# Reading an Interface: A Small Binder on a Bacterial Peptidase A2 Domain

The target is a Peptidase A2 domain-containing protein from Bacteria, possibly one domain of a longer chain. Family A2 peptidases are aspartic proteases.

Target sequence: MSHRFDLQERLIIVPVRLFGPAGDTIVRFALDTGASRTLVNTEVMVLLGYDLAMASDRIEVTTGSGIEFCVRLPVECLESVGRALERFPVLCHTLPPSAQIDGLLGLDFFRGCYLGIDLRNGEITVTP

The binder is a minibinder of 64 residues, a helix followed by a sheet.

Starting design: DLHQRALDLYVEARASGQWTLKVDEDGDLVYEYRSDDGDTIAITPDGRIVVQFSDGVLLRYERR

Structure prediction before any mutation:
């Protein structure tokens, strides 16, 4: 199964559908094989109805500016590139509002899959 | 439903990348997006989200 992406973008941008207690939405994620964990902007999680204050799971993340703690919580369903994962754990973090993405689609999303990235033709292939 | 409208506005704002940085009446930094229809969404670094629709309806969300 293949999915096209825009070669003119600086990043590999894929649509991701997120489901929450208050609704669902489709947002832009960067596919990032350098990220071990999938990250979602906190604002979209809040707007989807997730209660981050009730989340007891915190993950230490090392950044260029030091050590930060991110809330980790399962999203009801996350769909992208022909895969749908239910109750999928994501890290909640806030990217700058000027960034035009709402998350990073990390290696944890693709675990157990063949992932092919064709930078010549702008295609992503995902097979379980 | 009002929450879905707020989500749709957020998606529009994020995709545009066209946010205005402001200081609100309390002195807090705010990133604001205004749609062509006059709806606004404002986000503060501490995670407050305020959506005001052009018909006057106001929604407030808190991160924690």
């Amino acid at each position: 199964m293949s999915h096209r992406f825009d070669l003119q973008e600086r990043l590999i941008i894929v649509p991701v559908r997120l489901f929450g207690p208050a609704g669902d939405t489709i947002v832009r994620f960067a596919l990032d094989t350098g990220a071990s964990r999938t990250l979602v902007n906190t604002e979209v999680m809040v707007l989807l109805g997730y209660d981050l204050a009730m989340a007891s799971d915190r993950i230490e993340v090392t950044t260029g500016s030091g050590i930060e703690f991110c809330v980790r919580l399962p999203v009801e369903c996350l769909e992208s590139v022909g895969r749908a994962l239910e109750r999928f754990p994501v890290l909640c973090h806030t990217l700058p509002p000027s960034a035009q993405i709402d998350g990073l689609l990390g290696l944890d999303f693709f675990r157990g899959c063949y992932l092919g990235i064709d930078l010549r033709n702008g295609e992503i292939t995902v097979t379980p | 439903d009002l929450h879905q409208r707020a989500l749709d506005l957020y998606v529009e704002a994020r995709a545009s990348g066209q946010w205005t940085l402001k200081v609100d009446e309390d002195g807090d930094l705010v990133y604001e997006y205004r749609s062509d229809d006059g709806d606004t969404i404002a986000i503060t670094p501490d995670g407050r989200i305020v959506v005001q629709f052009s018909d006057g309806v106001l929604l407030r969300y808190e991160r924690r």

No assay stands behind what follows: the structures and the effects on binding are all computed, none measured.

In the starting model, one face of the binder's helix lies against the target. Leu7 rests on target residues Thr25, Leu47 and Leu48, a nonpolar patch. Nearby, the side chain of Gln4 hydrogen-bonds to the backbone of target Asp24. Further along the helix, Tyr10 and Arg14 meet two target acids, Glu43 and Asp102, and Arg14 also reaches the loop around Pro97. The binder's sheet adds Ile43, Ile49 and Tyr61 against the target helix containing Glu43, Val46 and Leu47, while Tyr31 and Trp19 lean on target Pro97. The site is thus greasy in the middle, with acids close by.

Each candidate below carries one or two changes and is compared with the incumbent, the best design so far.

## L7F

L7F is expected to weaken binding, and by a large margin. The incumbent's Leu7 sits on the helix, in contact with target Thr25, Leu47 and Leu48. With phenylalanine there, the model finds no placement it can trust. A plausible reason is size: the aromatic ring is bulkier than the leucine it replaces. The starting design remains the incumbent.

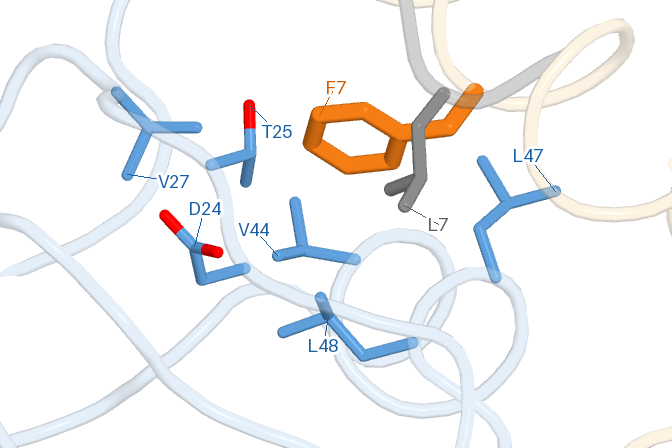
Close-up of L7F, with the old side chain in gray, the new one in orange and target residues including Thr25, Leu47 and Leu48 in blue. Here and below, any dashes link polar atoms that lie close in one sampled model; the text follows the consensus of the predictions, so the two can differ.

## R14E and I43V

R14E with I43V in the binder: likely a far poorer binder than the incumbent. Arg14, on the helix, forms salt bridges with target Glu43 and Asp102, and its side chain hydrogen-bonds to the backbone of target Pro96 and Ala99. Ile43, on a strand, touches Glu43. The candidate has no dependable predicted pose. Glutamate would put negative charge beside two acids, which probably repels, whereas valine is only a slightly smaller nonpolar side chain. Still, the changes come together, so their shares can't be separated. Neither is kept.

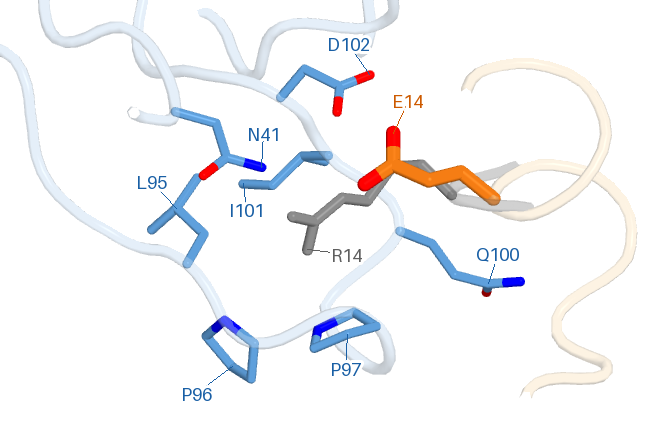
Close-up of R14E beside target residues including Pro97, Ile101 and Asp102.

## I49N and Y61T

I49N with Y61T: a much worse binder, by prediction. Both positions lie on the binder's sheet. Ile49 covers target Glu43, Val46 and Leu47, and Tyr61 covers Val46 and Leu47. After the changes, the modelled complex is too uncertain to read contacts from. Asparagine is polar and threonine is small, so the pair likely gives up nonpolar cover over Val46 and Leu47. Which loss matters more is not resolved here. The incumbent stands.

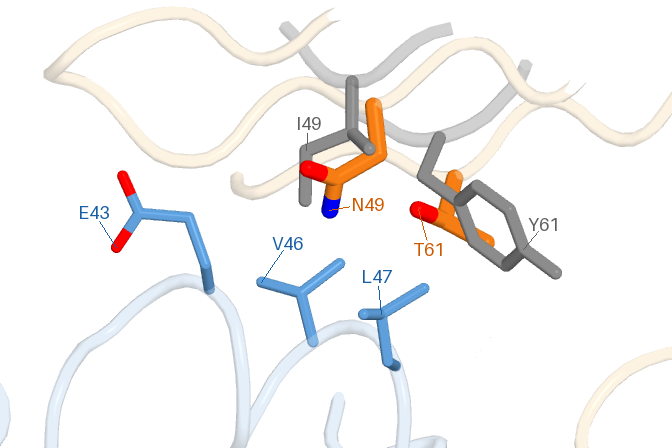
Close-up of I49N and Y61T facing target residues Glu43, Val46 and Leu47.

## H3L

The H3L variant is set against the incumbent, and its predicted binding to the target is found to be inferior. His3 lies near the start of the helix, at the rim of the interface, with only marginal contact to target Ala22. Leucine there leaves the model without a confident arrangement. So slight a contact doesn't explain the drop, and the cause stays open. His3 is retained.

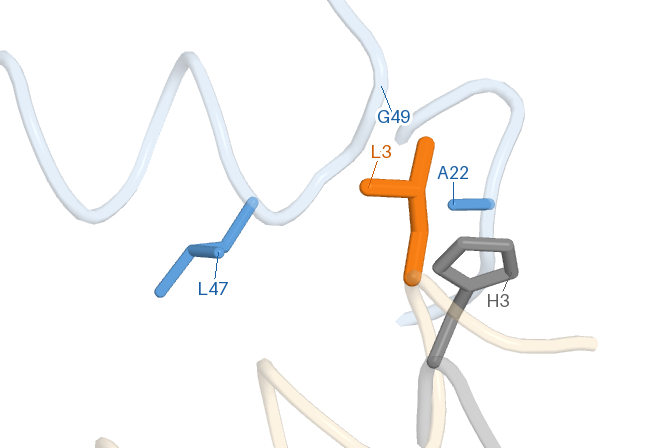
Close-up of H3L near target residues Ala22, Leu47 and Gly49.

## A15R

The binder bearing A15R is predicted to perform about like the incumbent. Ala15 sits late in the helix, where its backbone hydrogen-bonds to target Gln100. In the candidate that bond is gone, and the long arginine side chain makes only glancing contact with Ile26 and Gln100. Arg14 loses its salt bridge with Glu43, while Leu7 gains contact with Gly23 and Arg63 with Val46. These gains and losses may roughly cancel. The change is not carried forward.

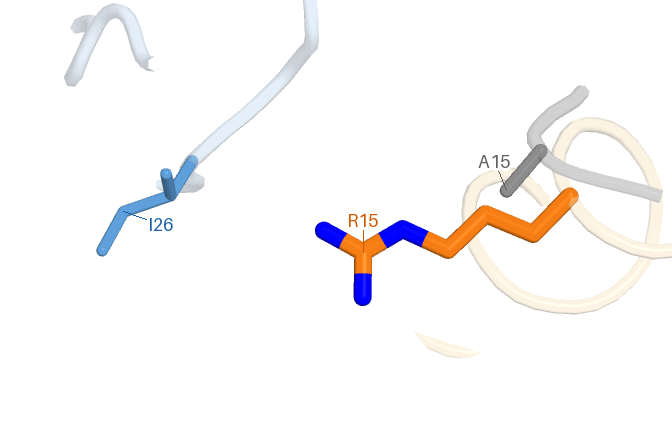
Close-up of A15R, with target residue Ile26 drawn.

## Y31R

I'd call Y31R a winner for binding the target, as far as the prediction goes. Tyr31, on a strand, rests against target Pro97. Arginine keeps that contact and adds a salt bridge with target Glu43. The neighbors adjust: Arg14 gives up its own bridge to Glu43 but gains a hydrogen bond to the backbone of Ile101, and Tyr10 now hydrogen-bonds to Glu43. The likely benefit is a positive charge placed beside an acid. Y31R is carried forward, and the design bearing it becomes the incumbent.

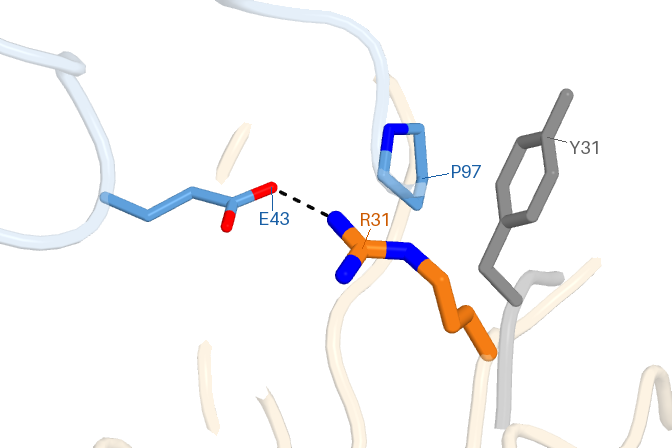
Close-up of Y31R with target residues Glu43 and Pro97.

## Y61F

Y61F is expected to weaken binding considerably. Tyr61, on the last strand, lies over target Val46 and Leu47, and phenylalanine covers the same two residues. The only chemical difference is the missing hydroxyl, yet no recorded bond from that hydroxyl to the target is lost. Arg63 does lose its contact with Val46, but the contacts don't account for so large a predicted drop. Tyr61 stays.

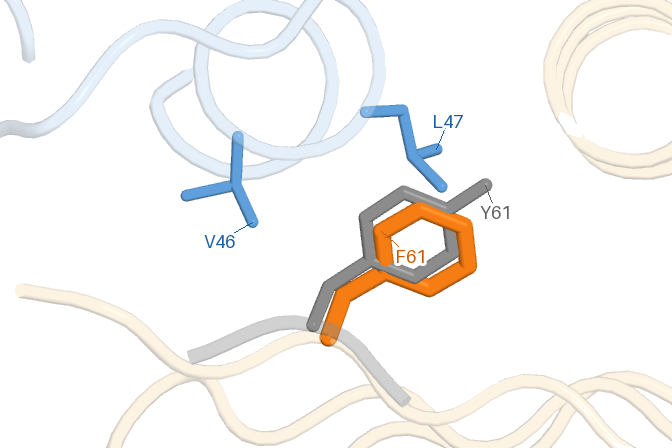
Close-up of Y61F over target residues Val46 and Leu47.

## E62L

E62L in the binder: likely on par with the incumbent. Glu62 is next to Tyr61 in sequence but sits at the margin, grazing target Val46, and leucine does no more. Around it, Arg64 picks up contact with target Leu52, while Arg63 lets go of Thr42 and Val46. A side chain this peripheral probably has little to offer either way. The incumbent keeps Glu62.

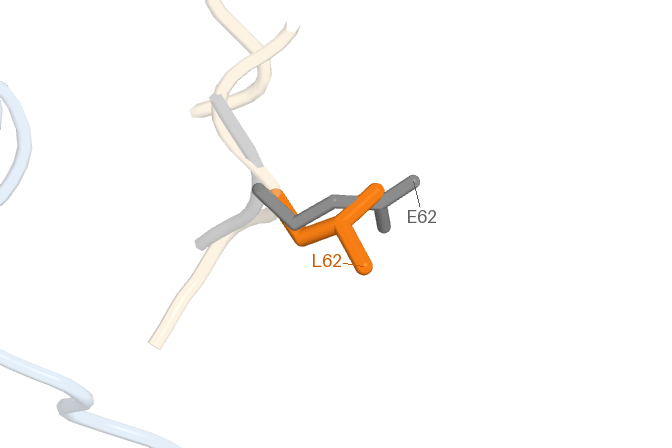
Close-up of E62L, where no target residue is close enough to be drawn.

## Y10D

Y10D: a far worse binder, by prediction. Tyr10 is at the heart of the helix's contact face. It hydrogen-bonds to target Asn41, Glu43 and Asp102 and also lies against Val44 and Leu47. For the aspartate variant, the model can't settle on a credible pose. A short, negatively charged side chain would face Glu43 and Asp102 while giving up the tyrosine's broad surface, so repulsion and lost contact are both plausible causes. Tyr10 remains in the incumbent.

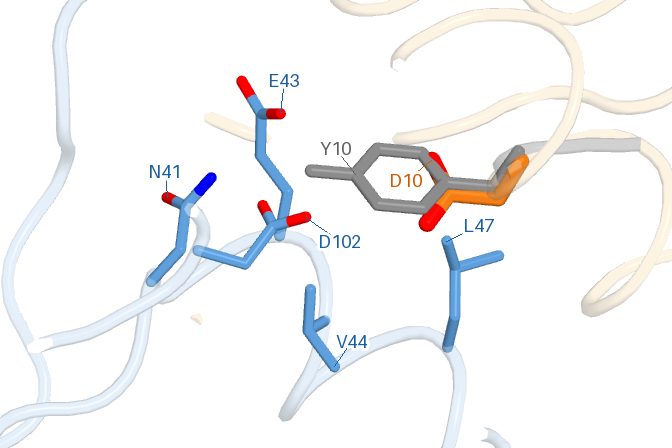
Close-up of Y10D, laid onto the earlier design's pose, with target residues including Glu43, Leu47 and Asp102.

## L7I

The L7I variant is set against the incumbent, and its predicted binding is found to be inferior. Leu7 now touches target Gly23 as well as Thr25, Leu47 and Leu48, and isoleucine touches all four too. The two side chains are equally nonpolar and differ only in where they branch. The inference is that this patch is sensitive to shape as well as greasiness, though the contacts themselves don't show why. Leu7 is kept.

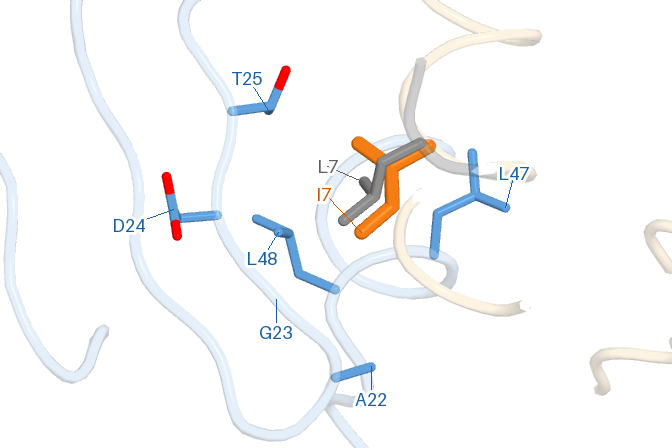
Close-up of L7I among target residues including Gly23, Thr25, Leu47 and Leu48.

## R14N and R31L

The binder bearing R14N and R31L is predicted to underperform the incumbent by a wide margin. Arg14 holds a salt bridge with target Asp102 and hydrogen bonds to the backbone of Pro97 and Ile101. Arg31 bridges to Glu43 and rests on Pro97. No trustworthy pose emerges once both are replaced. Two positive charges vanish from an acidic area, a likely reason for the fall, although the pair doesn't show how much each arginine contributes. Both arginines stay.

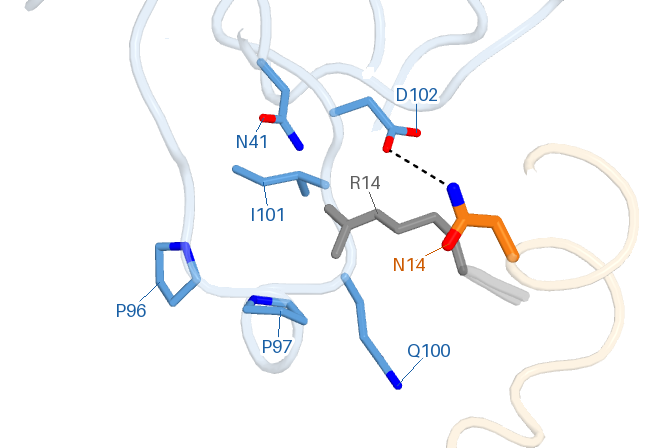
Close-up of R14N near target residues including Pro97, Ile101 and Asp102.

## G47L

I'd call G47L a clear winner for binding the target, with a large predicted gain. Gly47, on a strand, has no steady contact with the target. Leucine reaches target Thr42 and Glu43, adding surface where glycine has no side chain to offer. That new contact probably outweighs what is lost nearby, where Tyr61 and Arg63 both let go of Val46. G47L joins Y31R in the new incumbent.

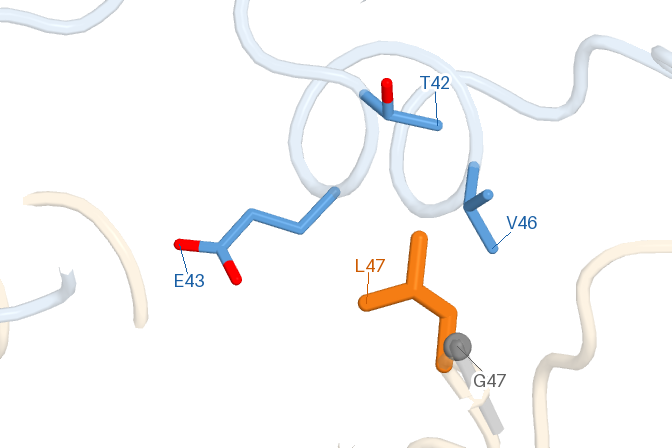
Close-up of G47L with target residues Thr42, Glu43 and Val46.

## Y10R and L29E

Y10R with L29E is expected to improve binding. Tyr10 makes hydrogen bonds to target Asn41, Glu43 and Asp102. Arginine trades them for salt bridges with Glu43 and Asp102 while keeping contact with Leu47. Position 29, on a strand, has no steady target contact before or after. The positive charge between two acids is the likelier source of the gain, but L29E isn't tested alone and may contribute. The binder's Ile41 also loses touch with target Leu47. Both changes enter the incumbent.

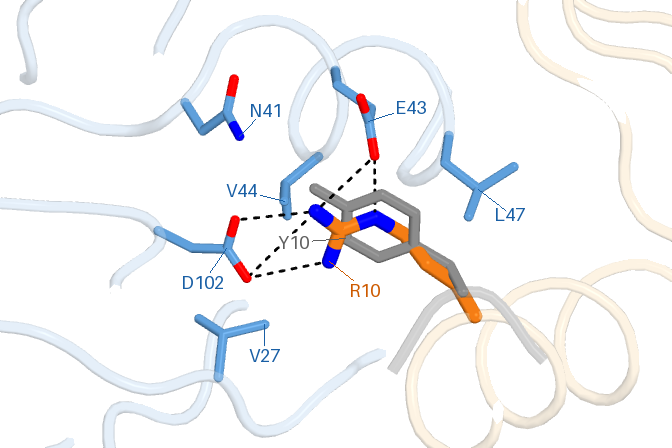
Close-up of Y10R with target residues including Glu43, Leu47 and Asp102.

## Y61E and R63Q

Y61E with R63Q in the binder: likely a far poorer binder than the incumbent. Tyr61 lies on target Leu47, and Arg63, in the loop that follows, touches Thr42. The candidate's pose is too doubtful to interpret. Glutamate would set a charge against nonpolar Leu47, a probable penalty. Glutamine also removes a positive charge, and its share is unknown. Neither change is adopted.

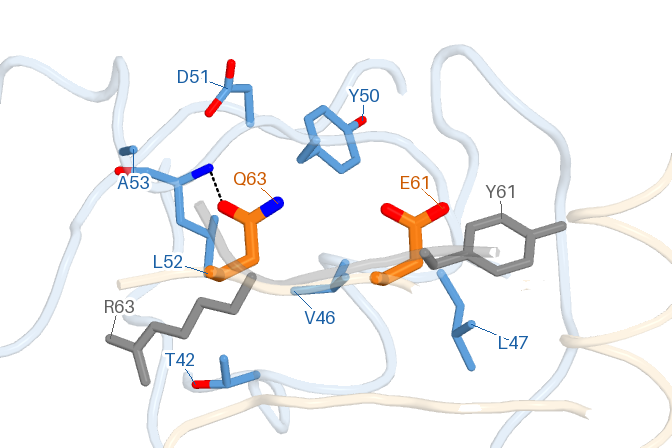
Close-up of Y61E and R63Q near target residues including Thr42, Leu47 and Asp51.

## L7F again

L7F, now on the improved background: again a far worse binder, by prediction. This time the pose is readable. Phenylalanine keeps the leucine's contacts with target Gly23, Thr25, Leu47 and Leu48 and adds Ala22 and Asp24. More contact thus comes with poorer predicted binding, which suggests that the larger ring fits the patch badly. Leu7 holds its place.

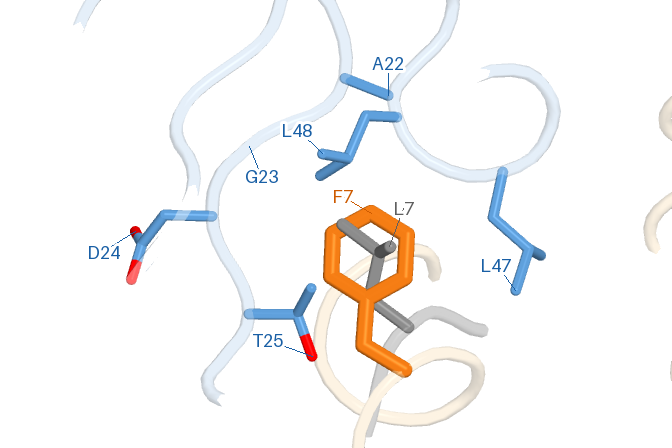
Close-up of L7F among target residues including Ala22, Asp24, Thr25 and Leu47.

## Q4R

The Q4R variant is set against the incumbent, and its predicted binding is found to be far inferior. Gln4, early in the helix, hydrogen-bonds through its side chain to the backbone of target Asp24. With arginine, no pose is reliable enough to show whether that bond survives. Arginine is longer and charged, so it may not replace the neutral glutamine's bond. Gln4 stays, and the incumbent is unchanged.

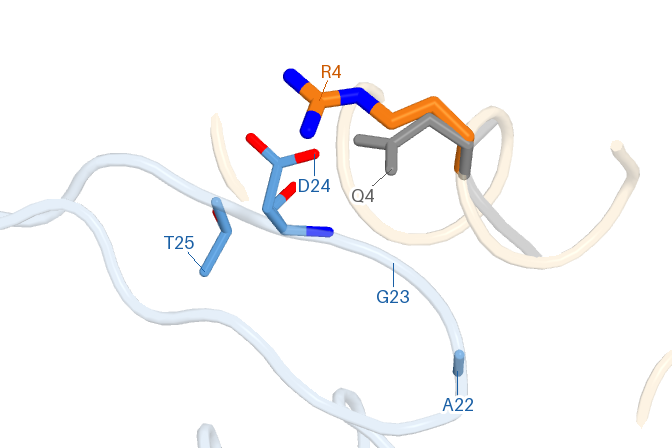
Close-up of Q4R, laid onto the earlier design's pose, with target residues including Gly23, Asp24 and Thr25.

## The best design

The best design overall carries Y31R, G47L, Y10R and L29E, and is predicted to bind far better than the start.

Final design: DLHQRALDLRVEARASGQWTLKVDEDGDEVREYRSDDGDTIAITPDLRIVVQFSDGVLLRYERR

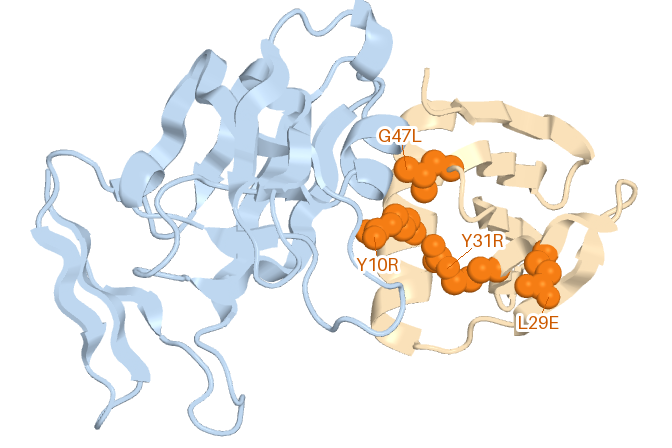
The whole final complex, with the target in pale blue, the binder in pale orange and the side chains that differ from the start as orange spheres.

## What this target wants from a binder

The predictions favor a nonpolar center flanked by positive charge. At position 7, they favor leucine exactly: isoleucine and phenylalanine both touch the same target patch, yet both are disfavored. Position 47 rewards a nonpolar side chain that reaches Thr42 and Glu43. Position 61 favors tyrosine, since even phenylalanine costs much; polar replacements there fare badly too, though only in company with other changes.

Around target Glu43 and Asp102, the predictions favor arginine at binder positions 10, 14 and 31. The case is clearest at 31, where arginine improves on tyrosine by itself. At 10 the gain is shared with L29E, and at 14 both replacements come paired with another change. Acidic side chains facing these target acids are best avoided, as Y10D suggests most directly.

At the helix's start, glutamine at position 4 is worth keeping for its bond to the backbone of Asp24, and histidine at position 3 is preferred over leucine for reasons the contacts leave unclear. Positions 15 and 62 tolerate the changes tried, but offer no predicted gain.